Biochemist: The target is an Ig-like C2-type domain of human neurofascin: PTITKQSAKDHIVDPRDNILIECEAKGNPAPSFHWTRNSRFFNIAKDPRVSMRRRSGTLVIDFRSGGRPEEYEGEYQCFARNKFGTALSNRIRLQVS

The starting nanobody, numbered sequentially like the target, is: QVQLQESGGGLVQAGGSLRLSCTTSGRTSGIDELSWFRQAPGEEREFVGAINRNRGSTYYADSVKGRFTISRDNAKNTFYLQMNSLKTEDTAVYYCAAWALDDDDDDQTYYLYWGQGTQVTVSS

A model of the two together, with the target as the first chain:
């Protein structure tokens, strides 16, 4: 697979907004996605604030139910996988302004 | 459904070497990638490296590049992590994790299966 869109390496976000961390990829077959944060598996299933868009690696972190965006600062990397290989995004440093 | 069992962990002196194995069973033909993770006490599981089952290509975390090598033996449904030049910071429980597709699924959704883990302790 090939990464076709990703957030900037220095991804600075507004603390008043939901956080968006982009990762799009193309491949045949179409790839599936996972993330690490600070080199550790980022288990999105255990965090109800975090979701991933359908057929995409783009993460949305929603604070309407509370939480502080600063809790999600860190270095993220997206992995886009199909049966022929895995493409890695740049390391994306998320900082709240 | 995929089952994974790690083996080969133990105590080793810094600078030494150790080889871990991950034996897979069940619907192993659906496995496209095998990853190794490790977990030190009080921390989340850290990515170590991965191998594509179909083409054999590998990639690694920066902290282990040049010291660790992943290989496979598809006839035995087994994957290996060769750890050389071990450091005390490599001490952790090591897990293999398989990324597998559903047999009948057209949506290309990977399921992630984890092994039970094997302890590696590196003494100075």
């Amino acid at each position: 697979p090939t990464i076709t869109k990703q957030s900037a390496k220095d991804h600075i976000v507004d603390p008043r907004d939901n956080i968006l961390i982009e990762c799009e990829a193309k491949g045949n077959p179409a790839p599936s996605f996972h993330w690490t944060r600070n080199s550790r598996f980022f288990n999105i299933a255990k965090d109800p604030r975090v979701s991933m868009r359908r057929r995409s690696g783009t993460l949305v972190i929603d604070f309407r139910s509370g939480g502080r965006p600063e809790e999600y600062e860190g270095e993220y990397q997206c992995f886009a996988r199909n049966k022929f290989g895995t493409a890695l995004s740049n390391r994306i440093r998320l900082q709240v302004s | 459904q995929v089952q994974l069992q790690e083996s080969g962990g133990g105590l080793v002196q810094a600078g030494g070497s150790l080889r871990l194995s991950c034996t897979t069973s069940g619907r192993t033909s659906g496995i496209d990638e095998l990853s190794w993770f490790r977990q030190a006490p009080g921390e989340e599981r850290e990515f170590v490296g991965a191998i594509n089952r179909n083409r054999g290509s590998t990639y690694y975390a920066d902290s282990v590049k040049g010291r660790f090598t992943i290989s496979r033996d598809n006839a035995k449904n087994t994957f290996y992590l060769q750890m050389n030049s071990l450091k005390t910071e490599d001490t952790a429980v090591y897990y293999c994790a398989a990324w597998a597709l559903d047999d009948d699924d057209d949506d290309q959704t990977y399921y992630l299966y984890w092994g039970q883990g094997t302890q590696v302790t590196v003494s100075s």

Structural biologist: All the structures and outcomes here are computed predictions, untested by experiment.

Biochemist: Would the N54L mutant, in CDR2, be a stronger or a weaker candidate for binding the target?

Structural biologist: Stronger, the predictions suggest. The binder's Asn54 hydrogen-bonds to the backbone of target Lys83, whereas leucine rests against that residue. Lysine has a long hydrocarbon stretch, which may suit a nonpolar neighbour. This mutant becomes the parent.

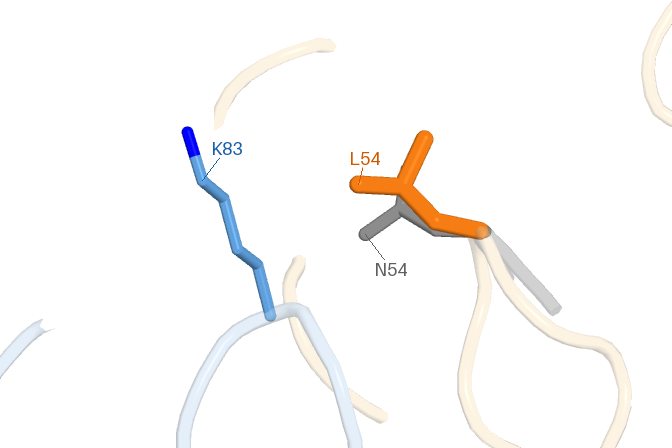
N54L beside target Lys83, with the old side chain gray, the new one orange and the target blue. Throughout, dashed lines are the polar contacts of just the one model drawn; the text follows the consensus of the predictions, so the two can differ.

Biochemist: If the binder carried Y59N, also in CDR2, would its binding get stronger?

Structural biologist: No, it is predicted to weaken sharply. The binder's Tyr59 lies against Phe79, Thr86 and Leu88 on the target's strands. With asparagine, no reliable binding arrangement emerges, plausibly because a small amide cannot cover that largely nonpolar patch.

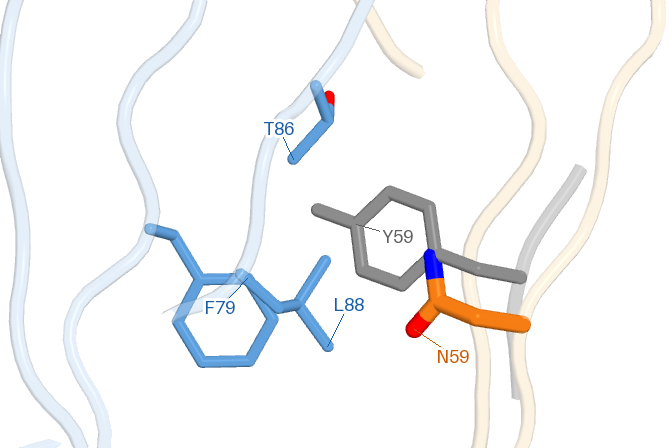
Y59N with target Phe79, Thr86 and Leu88.

Biochemist: Is the CDR2 mutant R55S a stronger or weaker binder than the parent?

Structural biologist: Weaker, as modelled. The binder's Arg55 leans on Phe84 in a target loop, while serine only grazes it. Arginine's length and flat end probably offer the ring more surface.

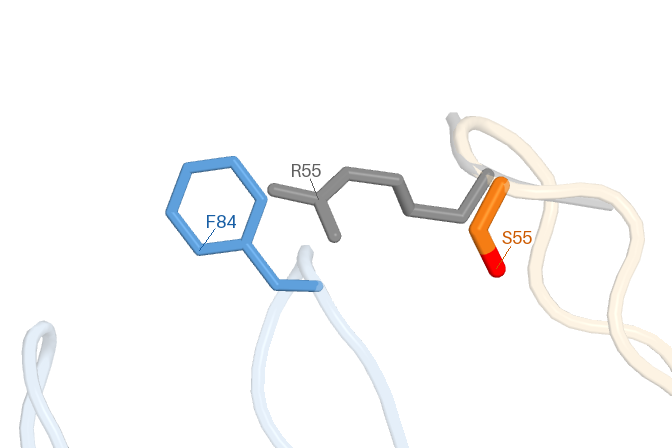
R55S beside target Phe84.

Biochemist: Would pairing N52E with R55S in CDR2 make a stronger or a weaker candidate?

Structural biologist: Much weaker, by prediction. In the parent, Asn52 hydrogen-bonds to the backbone of target Asn82 and Lys83, and both substituted residues touch target Phe84. The double mutant cannot be placed reliably. It fares worse than R55S alone, suggesting that glutamate adds damage.

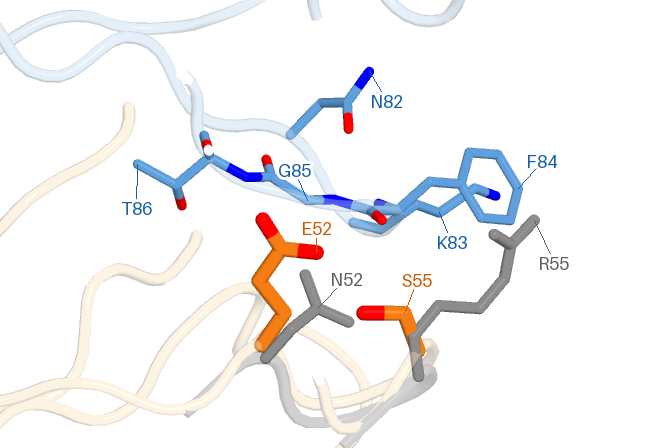
N52E and R55S laid onto the parent's pose, with target Asn82, Lys83, Phe84, Gly85 and Thr86.

Biochemist: With D107E in CDR3, would binding get stronger?

Structural biologist: No, it is expected to stay about the same. Either acid forms a salt bridge with target Arg54, so the extra length seems to matter little. The parent keeps Asp107.

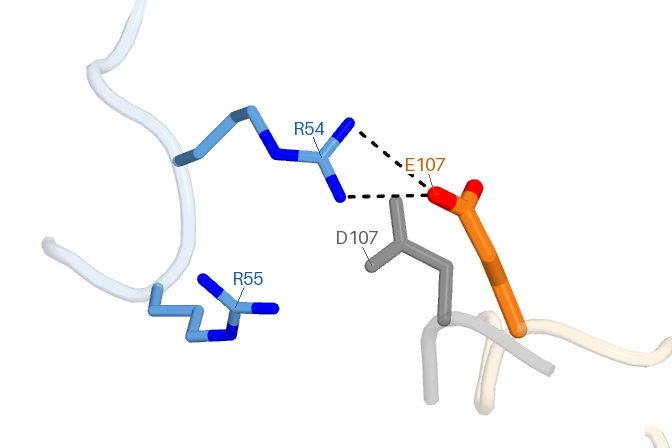
D107E with target Arg54 and Arg55.

Biochemist: Is E33L, in CDR1, stronger or weaker than the parent?

Structural biologist: Far weaker in predicted binding. The binder's Glu33 lies against target Arg81, forms a salt bridge with it and hydrogen-bonds to target Thr86. Leucine can make neither polar interaction, which may be why no convincing complex appears.

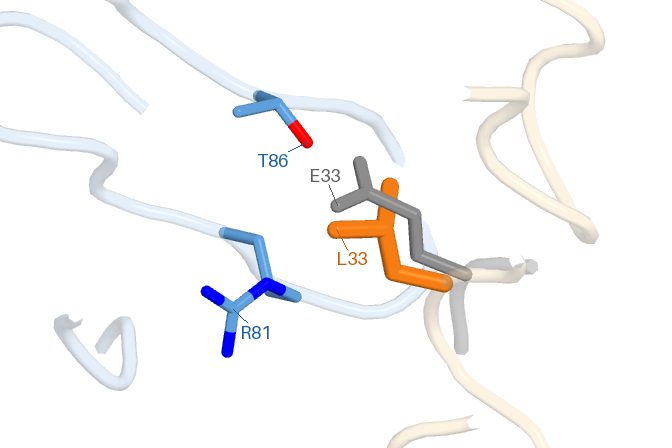
E33L laid onto the parent's pose, with target Arg81 and Thr86.

Biochemist: Would L54V be a stronger or a weaker candidate?

Structural biologist: Weaker, the modelling suggests. The parent's Leu54 sits against target Lys83, but valine, one carbon shorter, hardly reaches it. Being nonpolar is apparently not enough without the length.

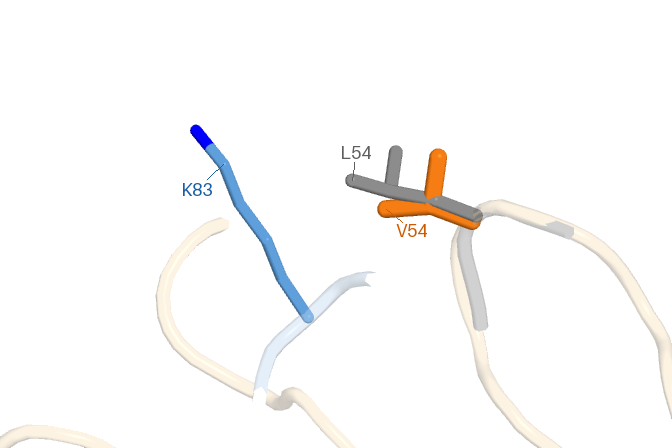
L54V beside target Lys83.

Biochemist: If the binder carried L54N plus Q108D in CDR3, would it bind more strongly?

Structural biologist: No, computed binding falls steeply. The restored Asn54 touches target Lys83 and regains the hydrogen bond to its backbone, while binder position 108 has no consistent contact before or after. Binder Glu46 also loses contact with target Arg40. Giving up leucine probably costs something, but the contacts do not explain so large a drop.

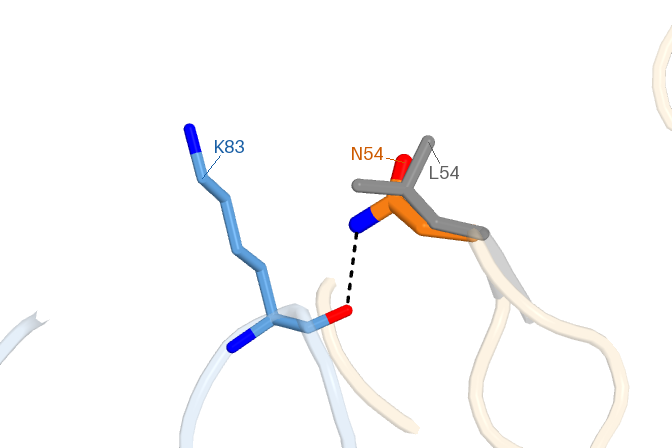
L54N beside target Lys83.

Biochemist: Is N52E alone a stronger or weaker binder than the parent?

Structural biologist: Much weaker, according to the prediction. Even with binder Arg55 intact, there is no dependable placement. The binder's Asn52 meets the target loop from Asn82 to Phe84 through backbone hydrogen bonds and packing. Glutamate is longer and its charged side chain cannot donate a hydrogen bond, so it probably fits poorly.

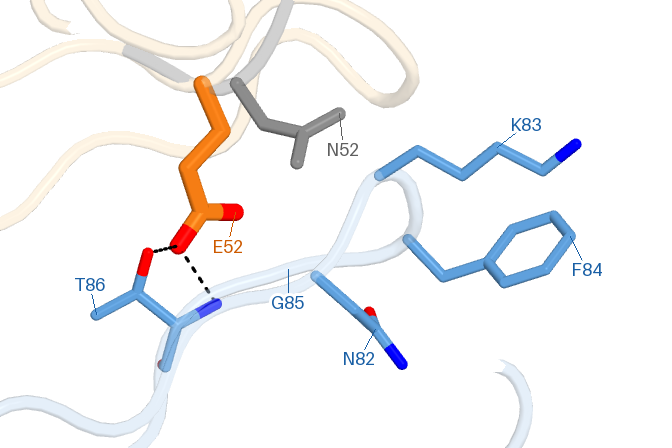
N52E with target Asn82, Lys83, Phe84, Gly85 and Thr86.

Biochemist: Would T109E with Y110D, both in CDR3, be a stronger or a weaker candidate?

Structural biologist: Stronger, as computed. The binder's Tyr110 rests on target Ser32, whereas Asp110 forms a salt bridge with target Arg81, and binder Glu33 loses its own bridge to that arginine. Binder position 109 has no lasting contact either way. The new charge pair may help, though neither substitution is tested alone. Both pass into the new parent.

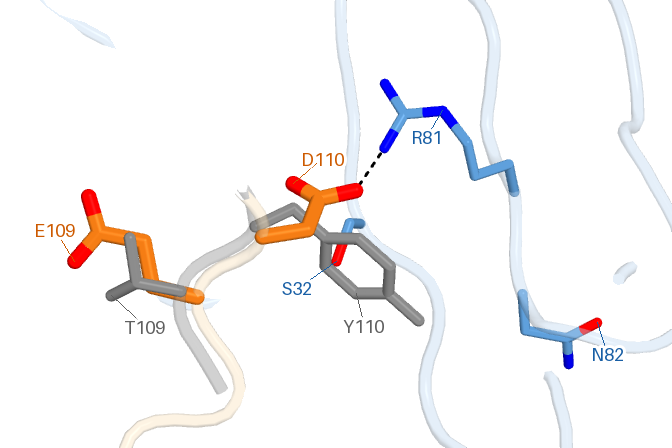
Y110D and T109E with target Ser32, Arg81 and Asn82.

Biochemist: If that parent carried E33S and D110T, would binding get stronger?

Structural biologist: No, it is predicted to weaken greatly. The binder's Ser33 only brushes target Arg81 and lacks glutamate's hydrogen bond to target Thr86. Binder Thr110 touches target Ser32 and replaces the salt bridge to Arg81 with a hydrogen bond, and the nanobody shifts. Removing both acids near that arginine may be the trouble, but their shares cannot be separated.

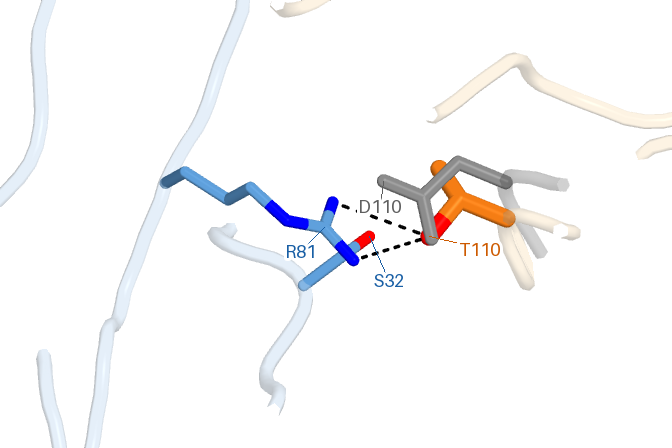
D110T with target Ser32 and Arg81.

Biochemist: Is the mutant with L54Y and Y59H stronger or weaker than the parent?

Structural biologist: Far weaker in modelled binding. Yet binder Tyr54 still meets target Lys83, and binder His59 keeps target Phe79, Thr86 and Leu88. Other contacts come and go, without clearly explaining the loss or singling out either substitution.

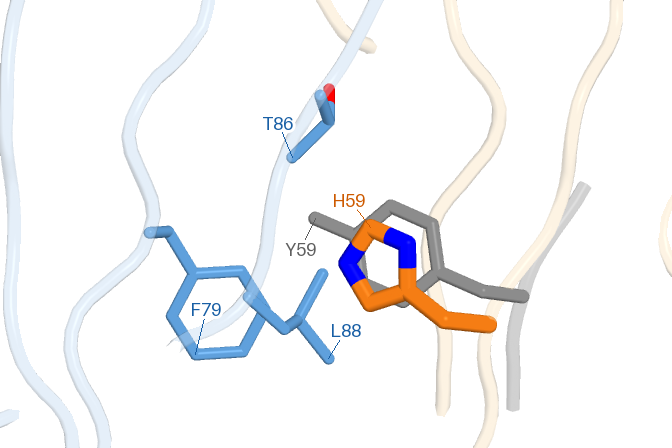
Y59H with target Phe79, Thr86 and Leu88.

Biochemist: Would Y59W make a stronger or a weaker candidate?

Structural biologist: A much weaker one, the predictions indicate. Tryptophan keeps tyrosine's contacts with target Thr86 and Leu88 but loses Phe79. The patch seems to need a particular shape, which the larger ring may not match.

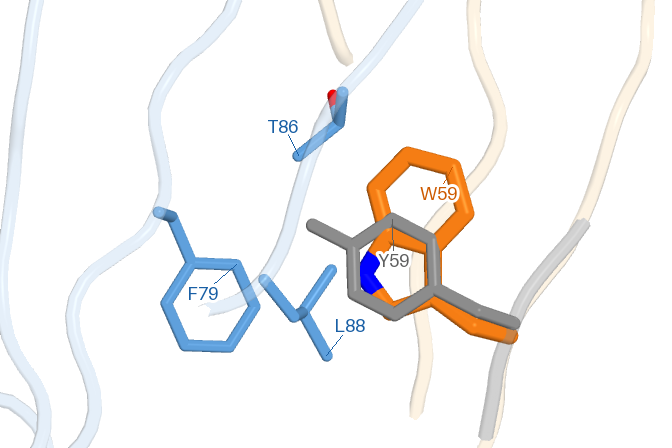
Y59W with target Phe79, Thr86 and Leu88.

Biochemist: With L101S and D110S in CDR3, would binding get stronger?

Structural biologist: Yes, it is expected to. The binder's Ser110 hydrogen-bonds to target Arg81 in place of aspartate's salt bridge, so a charge there appears dispensable. Neither residue at binder position 101 engages the target consistently. Elsewhere, binder Phe47 gains contact with target Phe79, and binder Gln108 with target Ala30. The nanobody may settle more snugly, but neither substitution can be credited alone. Both carry forward.

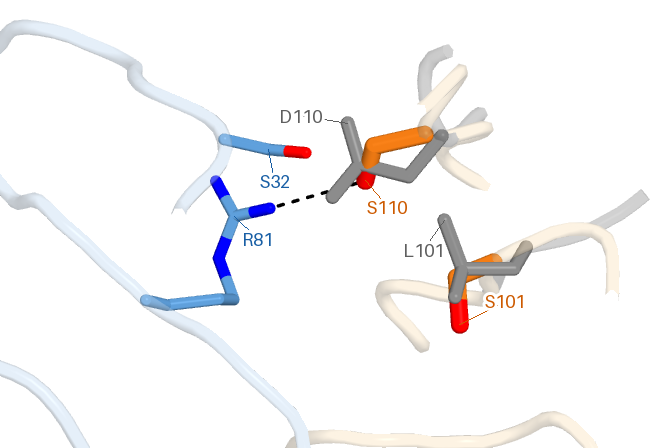
D110S and L101S with target Ser32 and Arg81.

Biochemist: Is W99T, in CDR3, a stronger or weaker binder than this parent?

Structural biologist: Weaker by a wide predicted margin. The binder's Trp99 spans target His34, Phe41 and Arg81. Threonine retains only Arg81, and its new hydrogen bond there apparently cannot make up for the broad ring.

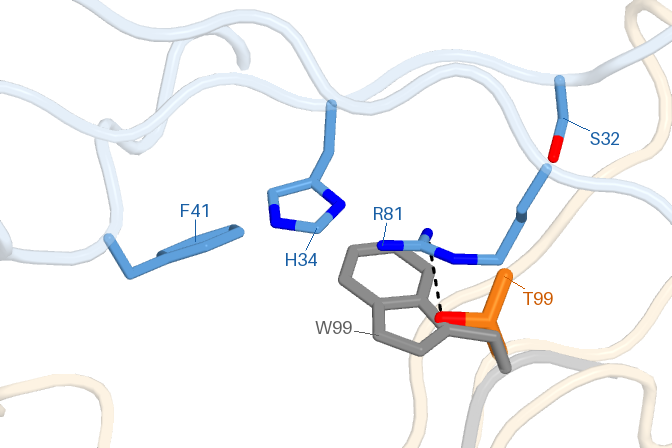
W99T with target Ser32, His34, Phe41 and Arg81.

Biochemist: Would N52D with W99Q be a stronger or a weaker candidate?

Structural biologist: Much weaker, as modelled, with no trustworthy placement on the target. Aspartate lacks the amide that binder Asn52 presents to the backbone of target Lys83, and glutamine lacks the ring that covers target His34, Phe41 and Arg81. Either or both could be responsible.

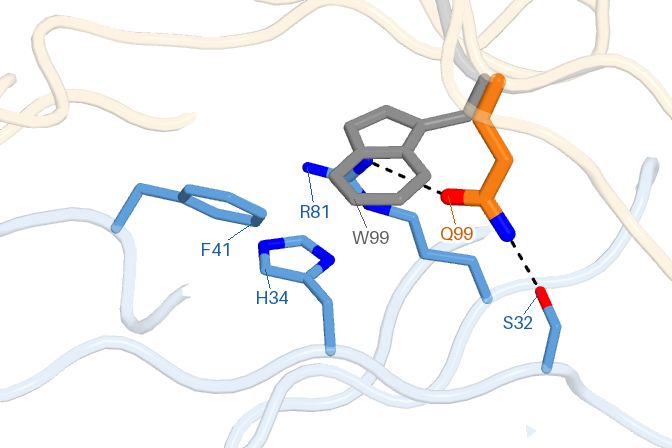
W99Q with target Ser32, His34, Phe41 and Arg81.

Biochemist: Which design comes out best overall?

Structural biologist: The one carrying N54L, L101S, T109E and Y110S relative to the start. It is predicted to bind far better than the starting nanobody, with a confidently modelled interface: QVQLQESGGGLVQAGGSLRLSCTTSGRTSGIDELSWFRQAPGEEREFVGAINRLRGSTYYADSVKGRFTISRDNAKNTFYLQMNSLKTEDTAVYYCAAWASDDDDDDQESYLYWGQGTQVTVSS

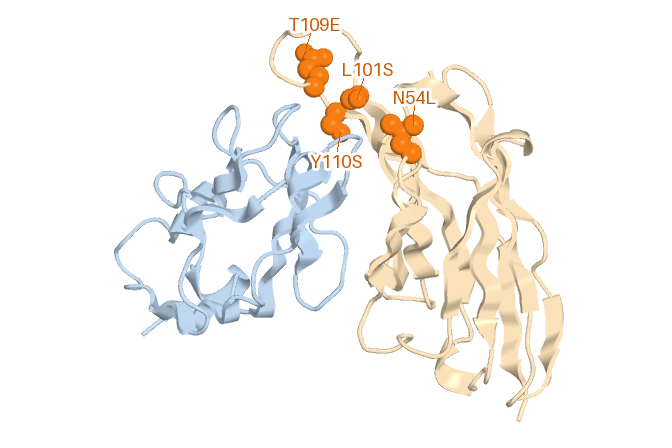
The whole final complex, with the target pale blue, the binder pale orange and side chains that differ from the start as orange spheres.

Biochemist: What does this target want from a binder?

Structural biologist: The predictions favor two aromatic anchors on the binder: Tyr59 across target Phe79, Thr86 and Leu88, and Trp99 across target His34, Phe41 and Arg81. Around that arginine, they favor binder Glu33 and a small polar residue at 110, although the latter is only tested in pairs. Along target Lys83 and Phe84, they favor the binder's short amide at 52, leucine at 54 and long arginine at 55. Either acid serves at binder position 107. Framework contacts with target Ser39, Arg40, Phe41 and Arg91 also contribute to the modelled interface, though no mutant probes them directly.

The changes to avoid, on these predictions, are shortening the binder's side chains at 54, 55 or 99, putting leucine at 33 or glutamate at 52, and trading Tyr59 for a small amide or a bulkier ring.